Nanobody variants against a DUF5655 domain-containing protein

The target is a DUF5655 domain-containing protein from Eubacteriales.

Target sequence: MTDDELLFFDSMPQMLPIYEAFCQGLADRGLAFTAKVSRTQISLRNRYVFAAVSLPWRKVKGWPEEYLLVSLGLSYHKESPRVAVATEPYPNRWTHHILLTTSKEVDAELLDWTEEAYRFALIK

Starting nanobody: EVKLVESGGGLVQPGGSLRLSCAASGGDFFEYEMGWYRQTPGKQRDLVADISNLGTAHYGDSVKGRFTISRDNTKNTVYLQMNSLKPEDTAVYYCAREGRYRRGGRLEITLYWGQGTQVTVSS

All structures and binding effects described here, however plausible, are computed rather than measured.

The first trial is E33H, in CDR1 (numbering runs sequentially along each chain). The binder's Glu33 hydrogen-bonds to target Ser38 and Thr40, including the Thr40 backbone, and rests against that threonine. Under E33H, predicted binding is worse than for the starting design. The variant cannot be placed reliably on the target, but a fair guess is that an imidazole ring cannot reproduce the hydrogen bonds of a flexible carboxylate.

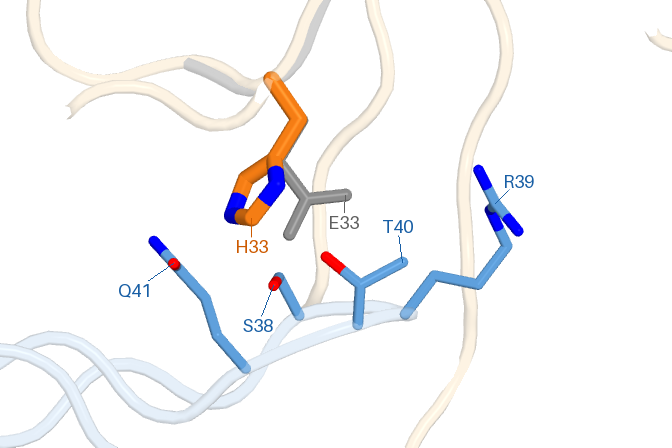
E33H laid onto the starting design's pose, with the old side chain gray, the new one orange, and target Ser38, Arg39, Thr40 and Gln41 blue. The close-ups each come from a single predicted structure, whose polar contacts are dashed; the discussion ignores those that don't recur across predictions.

Back on the starting design, H58R changes a CDR2 histidine that lies against target Trp57. The binder bearing H58R is predicted to outperform the start by a wide margin and becomes the current lead. The arginine keeps the Trp57 contact and also reaches target Thr40. That broader packing seems to outweigh the cost of bringing a positive charge close to target Arg39.

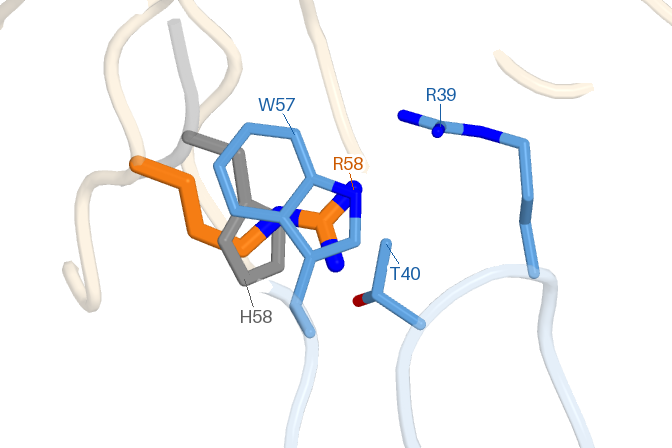
H58R with target Arg39, Thr40 and Trp57.

D50I replaces the CDR2 aspartate that forms a salt bridge with target Arg39. Grafting it onto the current lead greatly loosens the predicted grip, and Asp50 stays. No dependable binding arrangement emerges. Isoleucine offers neither charge nor side-chain hydrogen bonds, so it probably leaves Arg39 without a partner it needs.

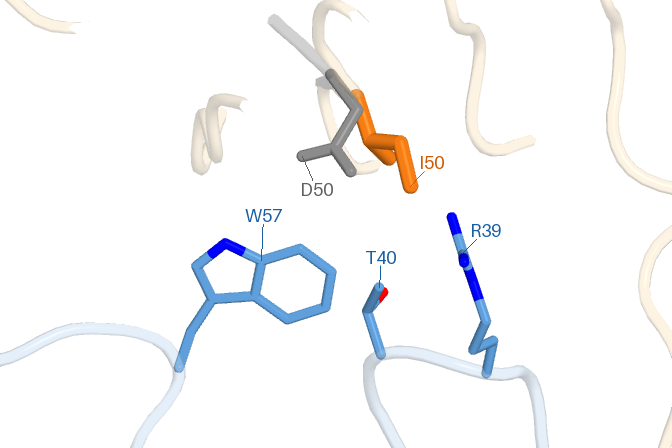
D50I with target Arg39, Thr40 and Trp57.

E33T/T56N alters both Glu33, with its hydrogen bonds to target Ser38 and Thr40, and CDR2 Thr56, which sits against target His97. When the pair is introduced into the current lead, predicted binding declines sharply. The modelled complex is too uncertain to read. Threonine may be too short to stand in for the glutamate, but the loss cannot be assigned to either mutation alone.

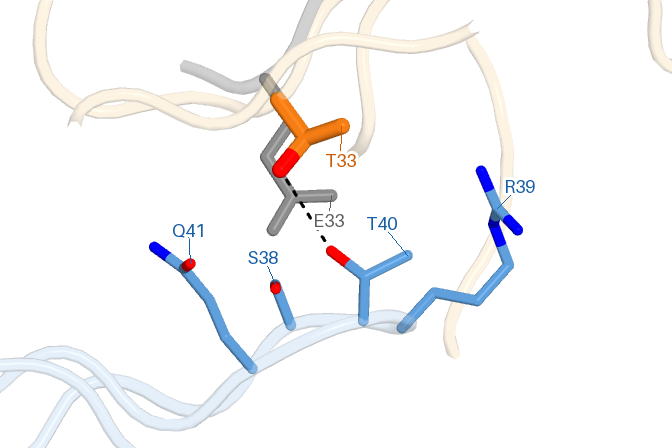
E33T with target Ser38, Arg39, Thr40 and Gln41.

In CDR3, R100L removes an arginine that hydrogen-bonds to the backbone of target Val37 and lies against Lys36 despite their like charges. Under R100L, computed binding is far worse. The leucine packs along target Val37, Ser38 and Arg39. Nearby, binder Glu98 gains a salt bridge to Arg39 and binder Leu107 meets target Leu7, while binder Ile109 loses Ser38. With gains alongside the losses, these contacts do not explain so large a drop.

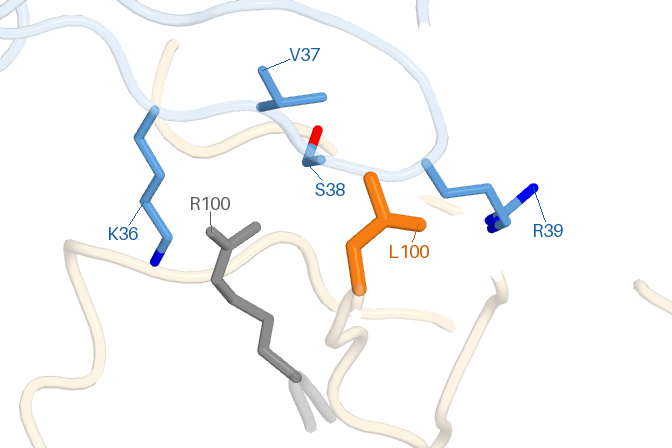
R100L with target Lys36, Val37, Ser38 and Arg39.

Further along CDR3, I109F changes an isoleucine that rests on target Ser38 and Arg39. The binder bearing I109F outperforms the current lead in the prediction and takes its place. Phe109 keeps both contacts and extends to target Val37, and binder Glu33 picks up a salt bridge to Arg39. The broad aromatic ring likely covers this stretch of the target more fully.

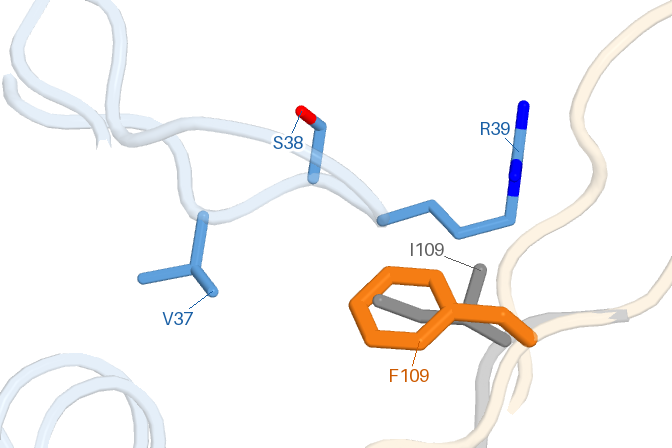
I109F with target Val37, Ser38 and Arg39.

F109I/L111H takes that ring off target Val37, Ser38 and Arg39 and also changes CDR3 Leu111, which only grazes Arg39. Grafting the pair onto the current lead loosens its modelled grip. Ile109 falls short of Val37, and His111 remains marginal. Among other losses, binder Glu31 gives up a salt bridge to target Lys36 and binder Glu33 its hydrogen bond to Ser38. Given the previous trial, the return to isoleucine could suffice to explain this; the histidine's share is unknown.

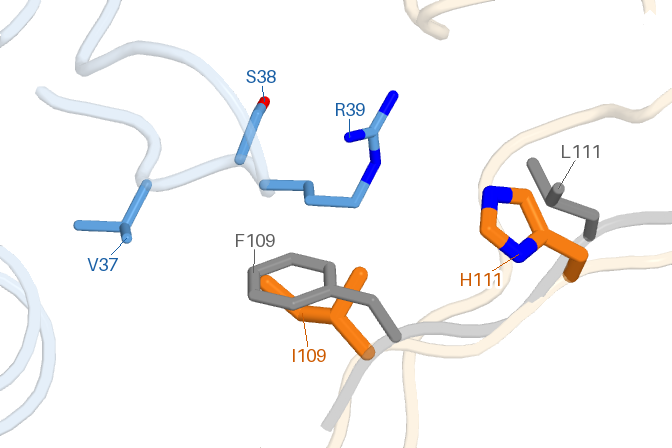
F109I/L111H with target Val37, Ser38 and Arg39.

R58F replaces the binder arginine that spans target Thr40 and Trp57. When it is introduced into the current lead, predicted binding declines steeply. The phenylalanine leaves both residues and settles against the target's own Arg58. Binder Glu33 loses its packing and backbone hydrogen bond at Thr40, and framework Leu47 parts from Trp57. The rigid ring appears to disturb the whole patch, which new CDR2 contacts with target Ser43 and Ala52 do not offset.

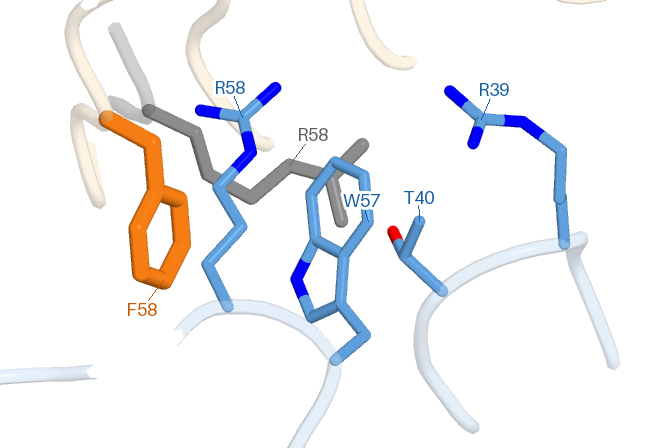
R58F in the binder, with target Arg39, Thr40, Trp57 and Arg58.

R58K/R100E changes two binder arginines that sit near positive charges: Arg58, on target Thr40 and Trp57 beside Arg39, and Arg100, on target Lys36 and the Val37 backbone. Under this pair, binding is predicted to be worse. Lys58 retains only Trp57. Glu100 does form a salt bridge with Lys36, but binder Glu31 loses its own salt bridge and backbone hydrogen bond to that lysine. The new charge pair may merely displace an old one, though either mutation could be responsible.

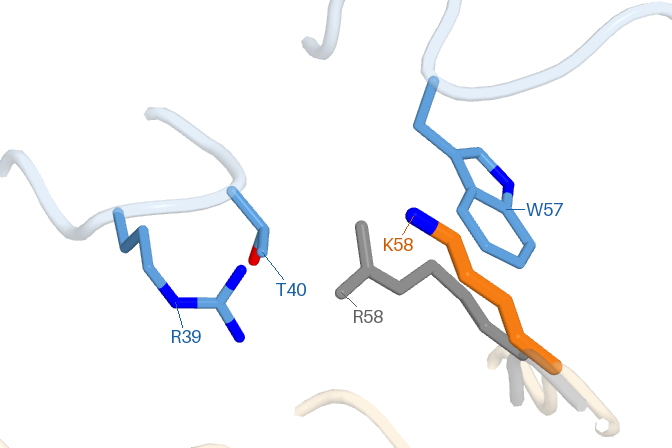
R58K with target Arg39, Thr40 and Trp57.

R58Q puts a neutral amide in place of the binder arginine lying across target Thr40 and Trp57. The binder bearing R58Q is expected to underperform the current lead by a long way. Glutamine touches Trp57 and hydrogen-bonds to it, but no longer packs against Thr40. Relieving the like-charge approach to target Arg39 apparently counts for less than what arginine supplies.

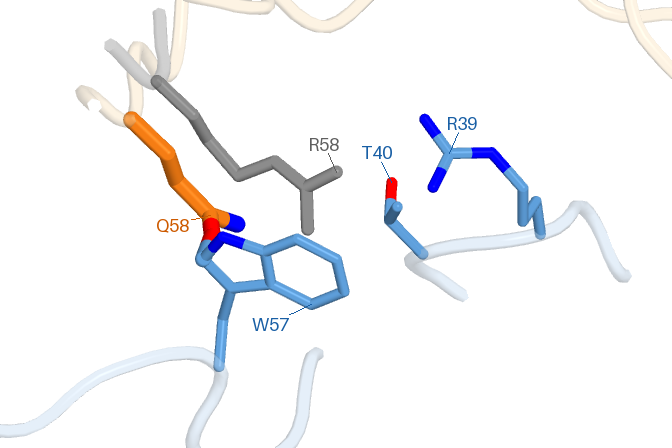
R58Q with target Arg39, Thr40 and Trp57.

E33R/R58L reverses the charge of binder Glu33, which engages target Ser38, Arg39 and Thr40, and swaps the arginine on Thr40 and Trp57 for leucine. Grafting both onto the current lead severely weakens its computed hold. No trustworthy pose results. An arginine facing target Arg39 would plausibly turn attraction into repulsion, although this trial does not separate the two mutations.

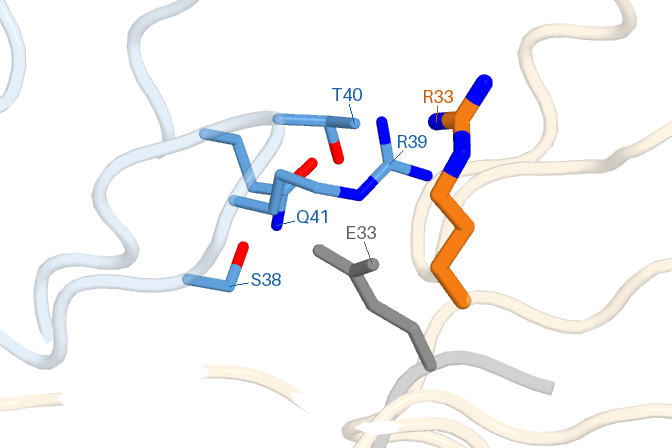
E33R with target Ser38, Arg39, Thr40 and Gln41.

F30R/N53E involves CDR1 Phe30, which in the current lead only brushes target Arg45 and Tyr48, and CDR2 Asn53, which hydrogen-bonds to target Gln41. When the two mutations are introduced, predicted binding improves, and both are carried forward. Arg30 lies against Tyr48 and hydrogen-bonds to it, while Glu53 preserves the bond to Gln41. Binder Glu98 and Leu111 also close in on target Arg39. Firmer engagement of Tyr48 is a reasonable explanation, but the credit belongs to the pair.

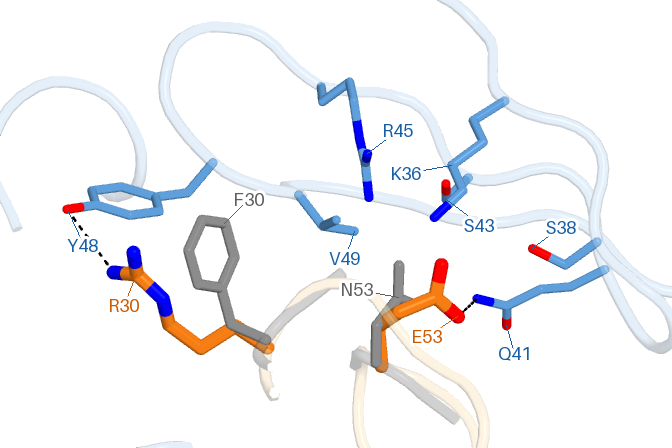
F30R/N53E with target Lys36, Ser38, Gln41, Ser43, Arg45, Tyr48 and Val49.

D50T/Y59L changes two CDR2 residues: Asp50, the salt-bridge partner of target Arg39, and Tyr59, in only light contact with target Trp57 and Arg58. Under D50T/Y59L, modelled binding is worse. Thr50 makes no lasting contact, Leu59 stays peripheral, and binder Glu33 loses its own salt bridge to Arg39 and its bond to the target's Thr40 backbone. Together with D50I, this suggests that Arg39 wants a carboxylate at position 50, though Y59L may contribute.

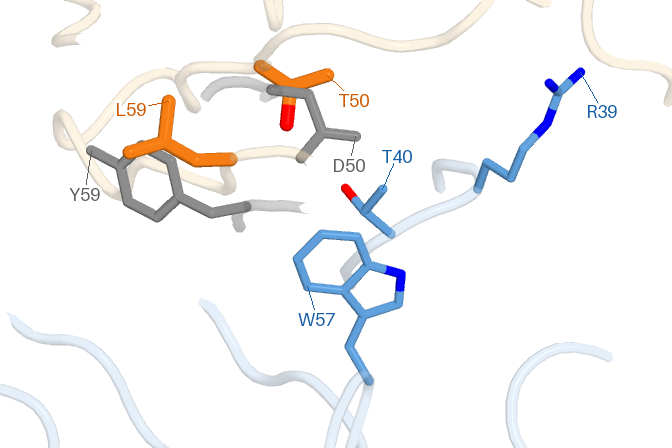
D50T/Y59L with target Arg39, Thr40 and Trp57.

R58L now comes alone, replacing the binder arginine that contacts target Thr40 and Trp57. The binder bearing R58L underperforms the current lead in the prediction. Leucine still touches both residues, so simply reaching them is not enough. Elsewhere binder Glu98 gains a salt bridge to target Arg39, but binder Ser52 loses a hydrogen bond to Gln41 and packing on target Ser38 and Leu72 falls away. Arginine may help seat the surrounding interface in a way that leucine cannot.

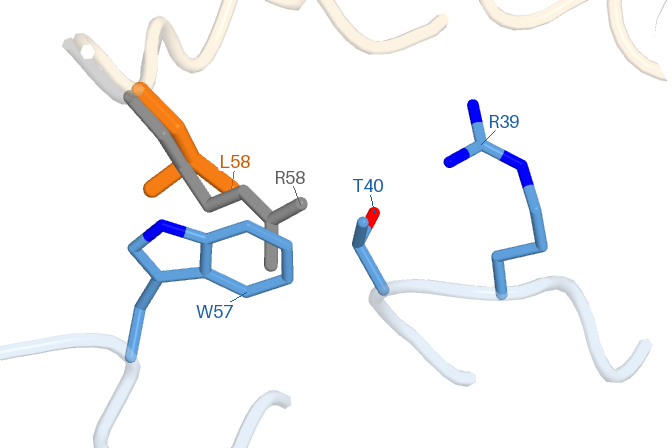
R58L with target Arg39, Thr40 and Trp57.

S52T/R100S alters CDR2 Ser52, which touches and hydrogen-bonds to target Gln41, and CDR3 Arg100, which contacts target Lys36 and the Val37 backbone. Grafting the pair onto the current lead improves its predicted grip, and this variant becomes the current lead. Thr52 keeps only the packing on Gln41, and Ser100 has no persistent contact. Binder Glu33 gains hydrogen bonds to target Ser38 and Gln41 while losing its salt bridge to Arg39, and binder Glu31 trades a salt bridge for a backbone hydrogen bond at target Arg45. The benefit may lie in this rearrangement, with neither mutation isolated. Arginine at 100 is evidently dispensable here, despite the R100L result.

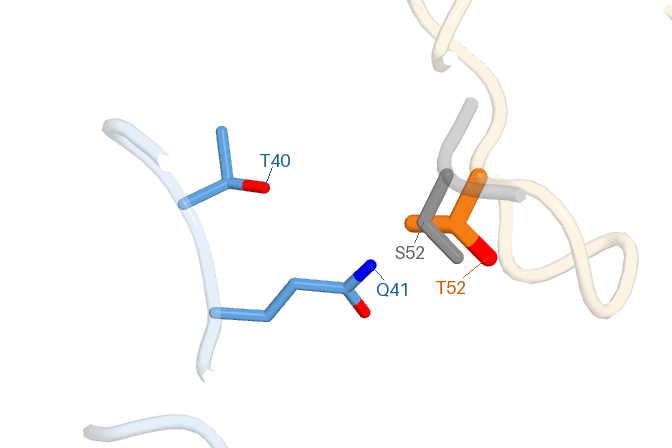
S52T with target Thr40 and Gln41.

R58V substitutes a short, branched side chain for the binder arginine on target Thr40 and Trp57. When it is introduced into the current lead, computed binding declines. Valine holds on to Trp57 but seems too short to reach Thr40, and framework Tyr37 loses its hydrogen bond to target Arg39.

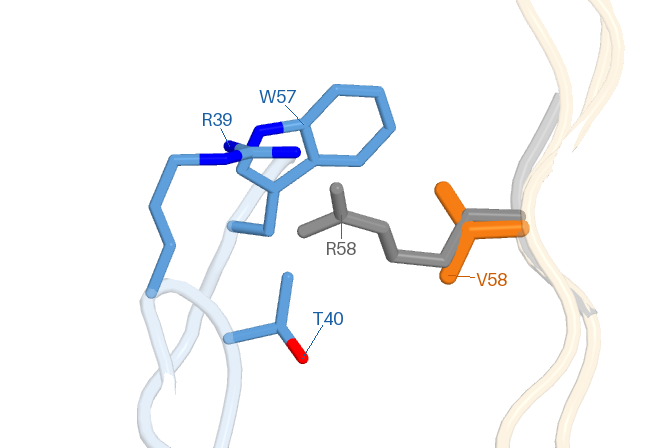
R58V with target Arg39, Thr40 and Trp57.

T52Q lengthens the CDR2 side chain that rests against target Gln41. Under T52Q, predicted binding is worse. Gln52 hydrogen-bonds to target Thr40 and Gln41, and salt bridges appear elsewhere with target Lys36 and Arg45, yet binder Glu33 loses its hold on Gln41. The glutamine may be competing with Glu33 for that partner, so that the added bonds come at the expense of a better arrangement.

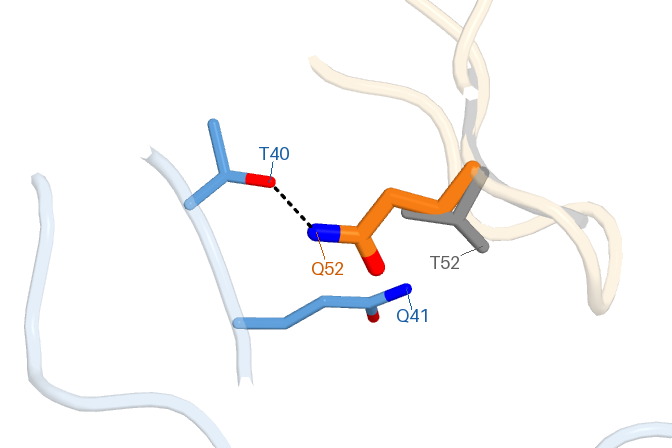
T52Q with target Thr40 and Gln41.

R30S/E33S shortens two CDR1 side chains: Arg30, which packs and hydrogen-bonds with target Tyr48, and Glu33, which hydrogen-bonds to target Ser38, Thr40 and Gln41. The binder bearing both is predicted to underperform the current lead. Ser30 finds no stable partner, Ser33 just skims Gln41, and binder Tyr37 and Glu53 lose their links to target Arg39 and Arg45, respectively. Both serines probably lack the reach, though their separate costs are unknown.

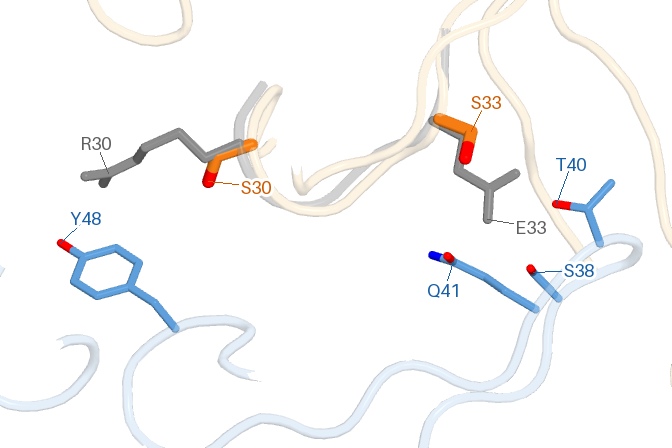
R30S/E33S with target Ser38, Thr40, Gln41 and Tyr48.

The best design overall carries F30R/S52T/N53E/H58R/R100S/I109F. It is predicted to bind far better than the start, with a confidently modelled interface.

Final sequence: EVKLVESGGGLVQPGGSLRLSCAASGGDFREYEMGWYRQTPGKQRDLVADITELGTARYGDSVKGRFTISRDNTKNTVYLQMNSLKPEDTAVYYCAREGSYRRGGRLEFTLYWGQGTQVTVSS

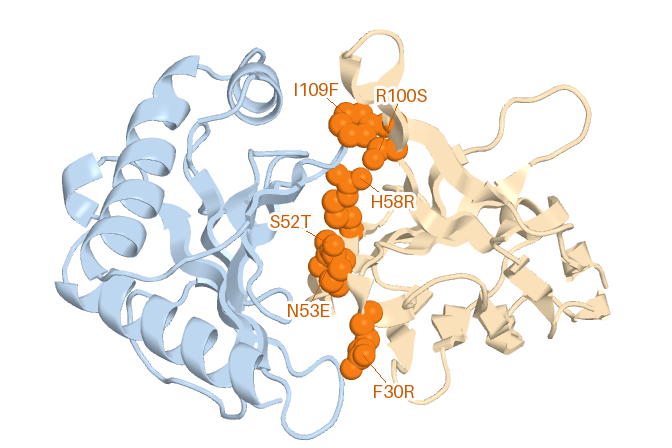
The whole final complex, with the target pale blue, the binder pale orange and the side chains that differ from the start as orange spheres.

The predictions favor a binder organized around the target loop from Ser38 to Gln41. They want glutamate at binder position 33 to hydrogen-bond along that loop, and aspartate at 50 to pair with target Arg39. At binder position 58 they prefer arginine, lying across target Thr40 and Trp57, to every alternative tried, despite the neighboring positive charge. At 109 they prefer phenylalanine to isoleucine, probably because it extends the packing to target Val37.

Arginine at 30 with glutamate at 53, and threonine at 52 with serine at 100, are favored as pairs. The modelled interface also draws on positions never varied here: binder Leu54 against target Val49, Ala51 and Ser71, binder Leu47 against Trp57, and salt bridges from binder Asp61 and Arg102 to target Arg58 and Asp4, respectively.

The predictions argue against giving up either acid at binder positions 33 and 50, putting a shorter or aromatic residue at 58, or placing leucine at 100 or glutamine at 52. On this target, removing a like-charge neighbor or adding a hydrogen bond is no guarantee of better predicted binding, so each change is best judged by what it does to the surrounding contacts as well.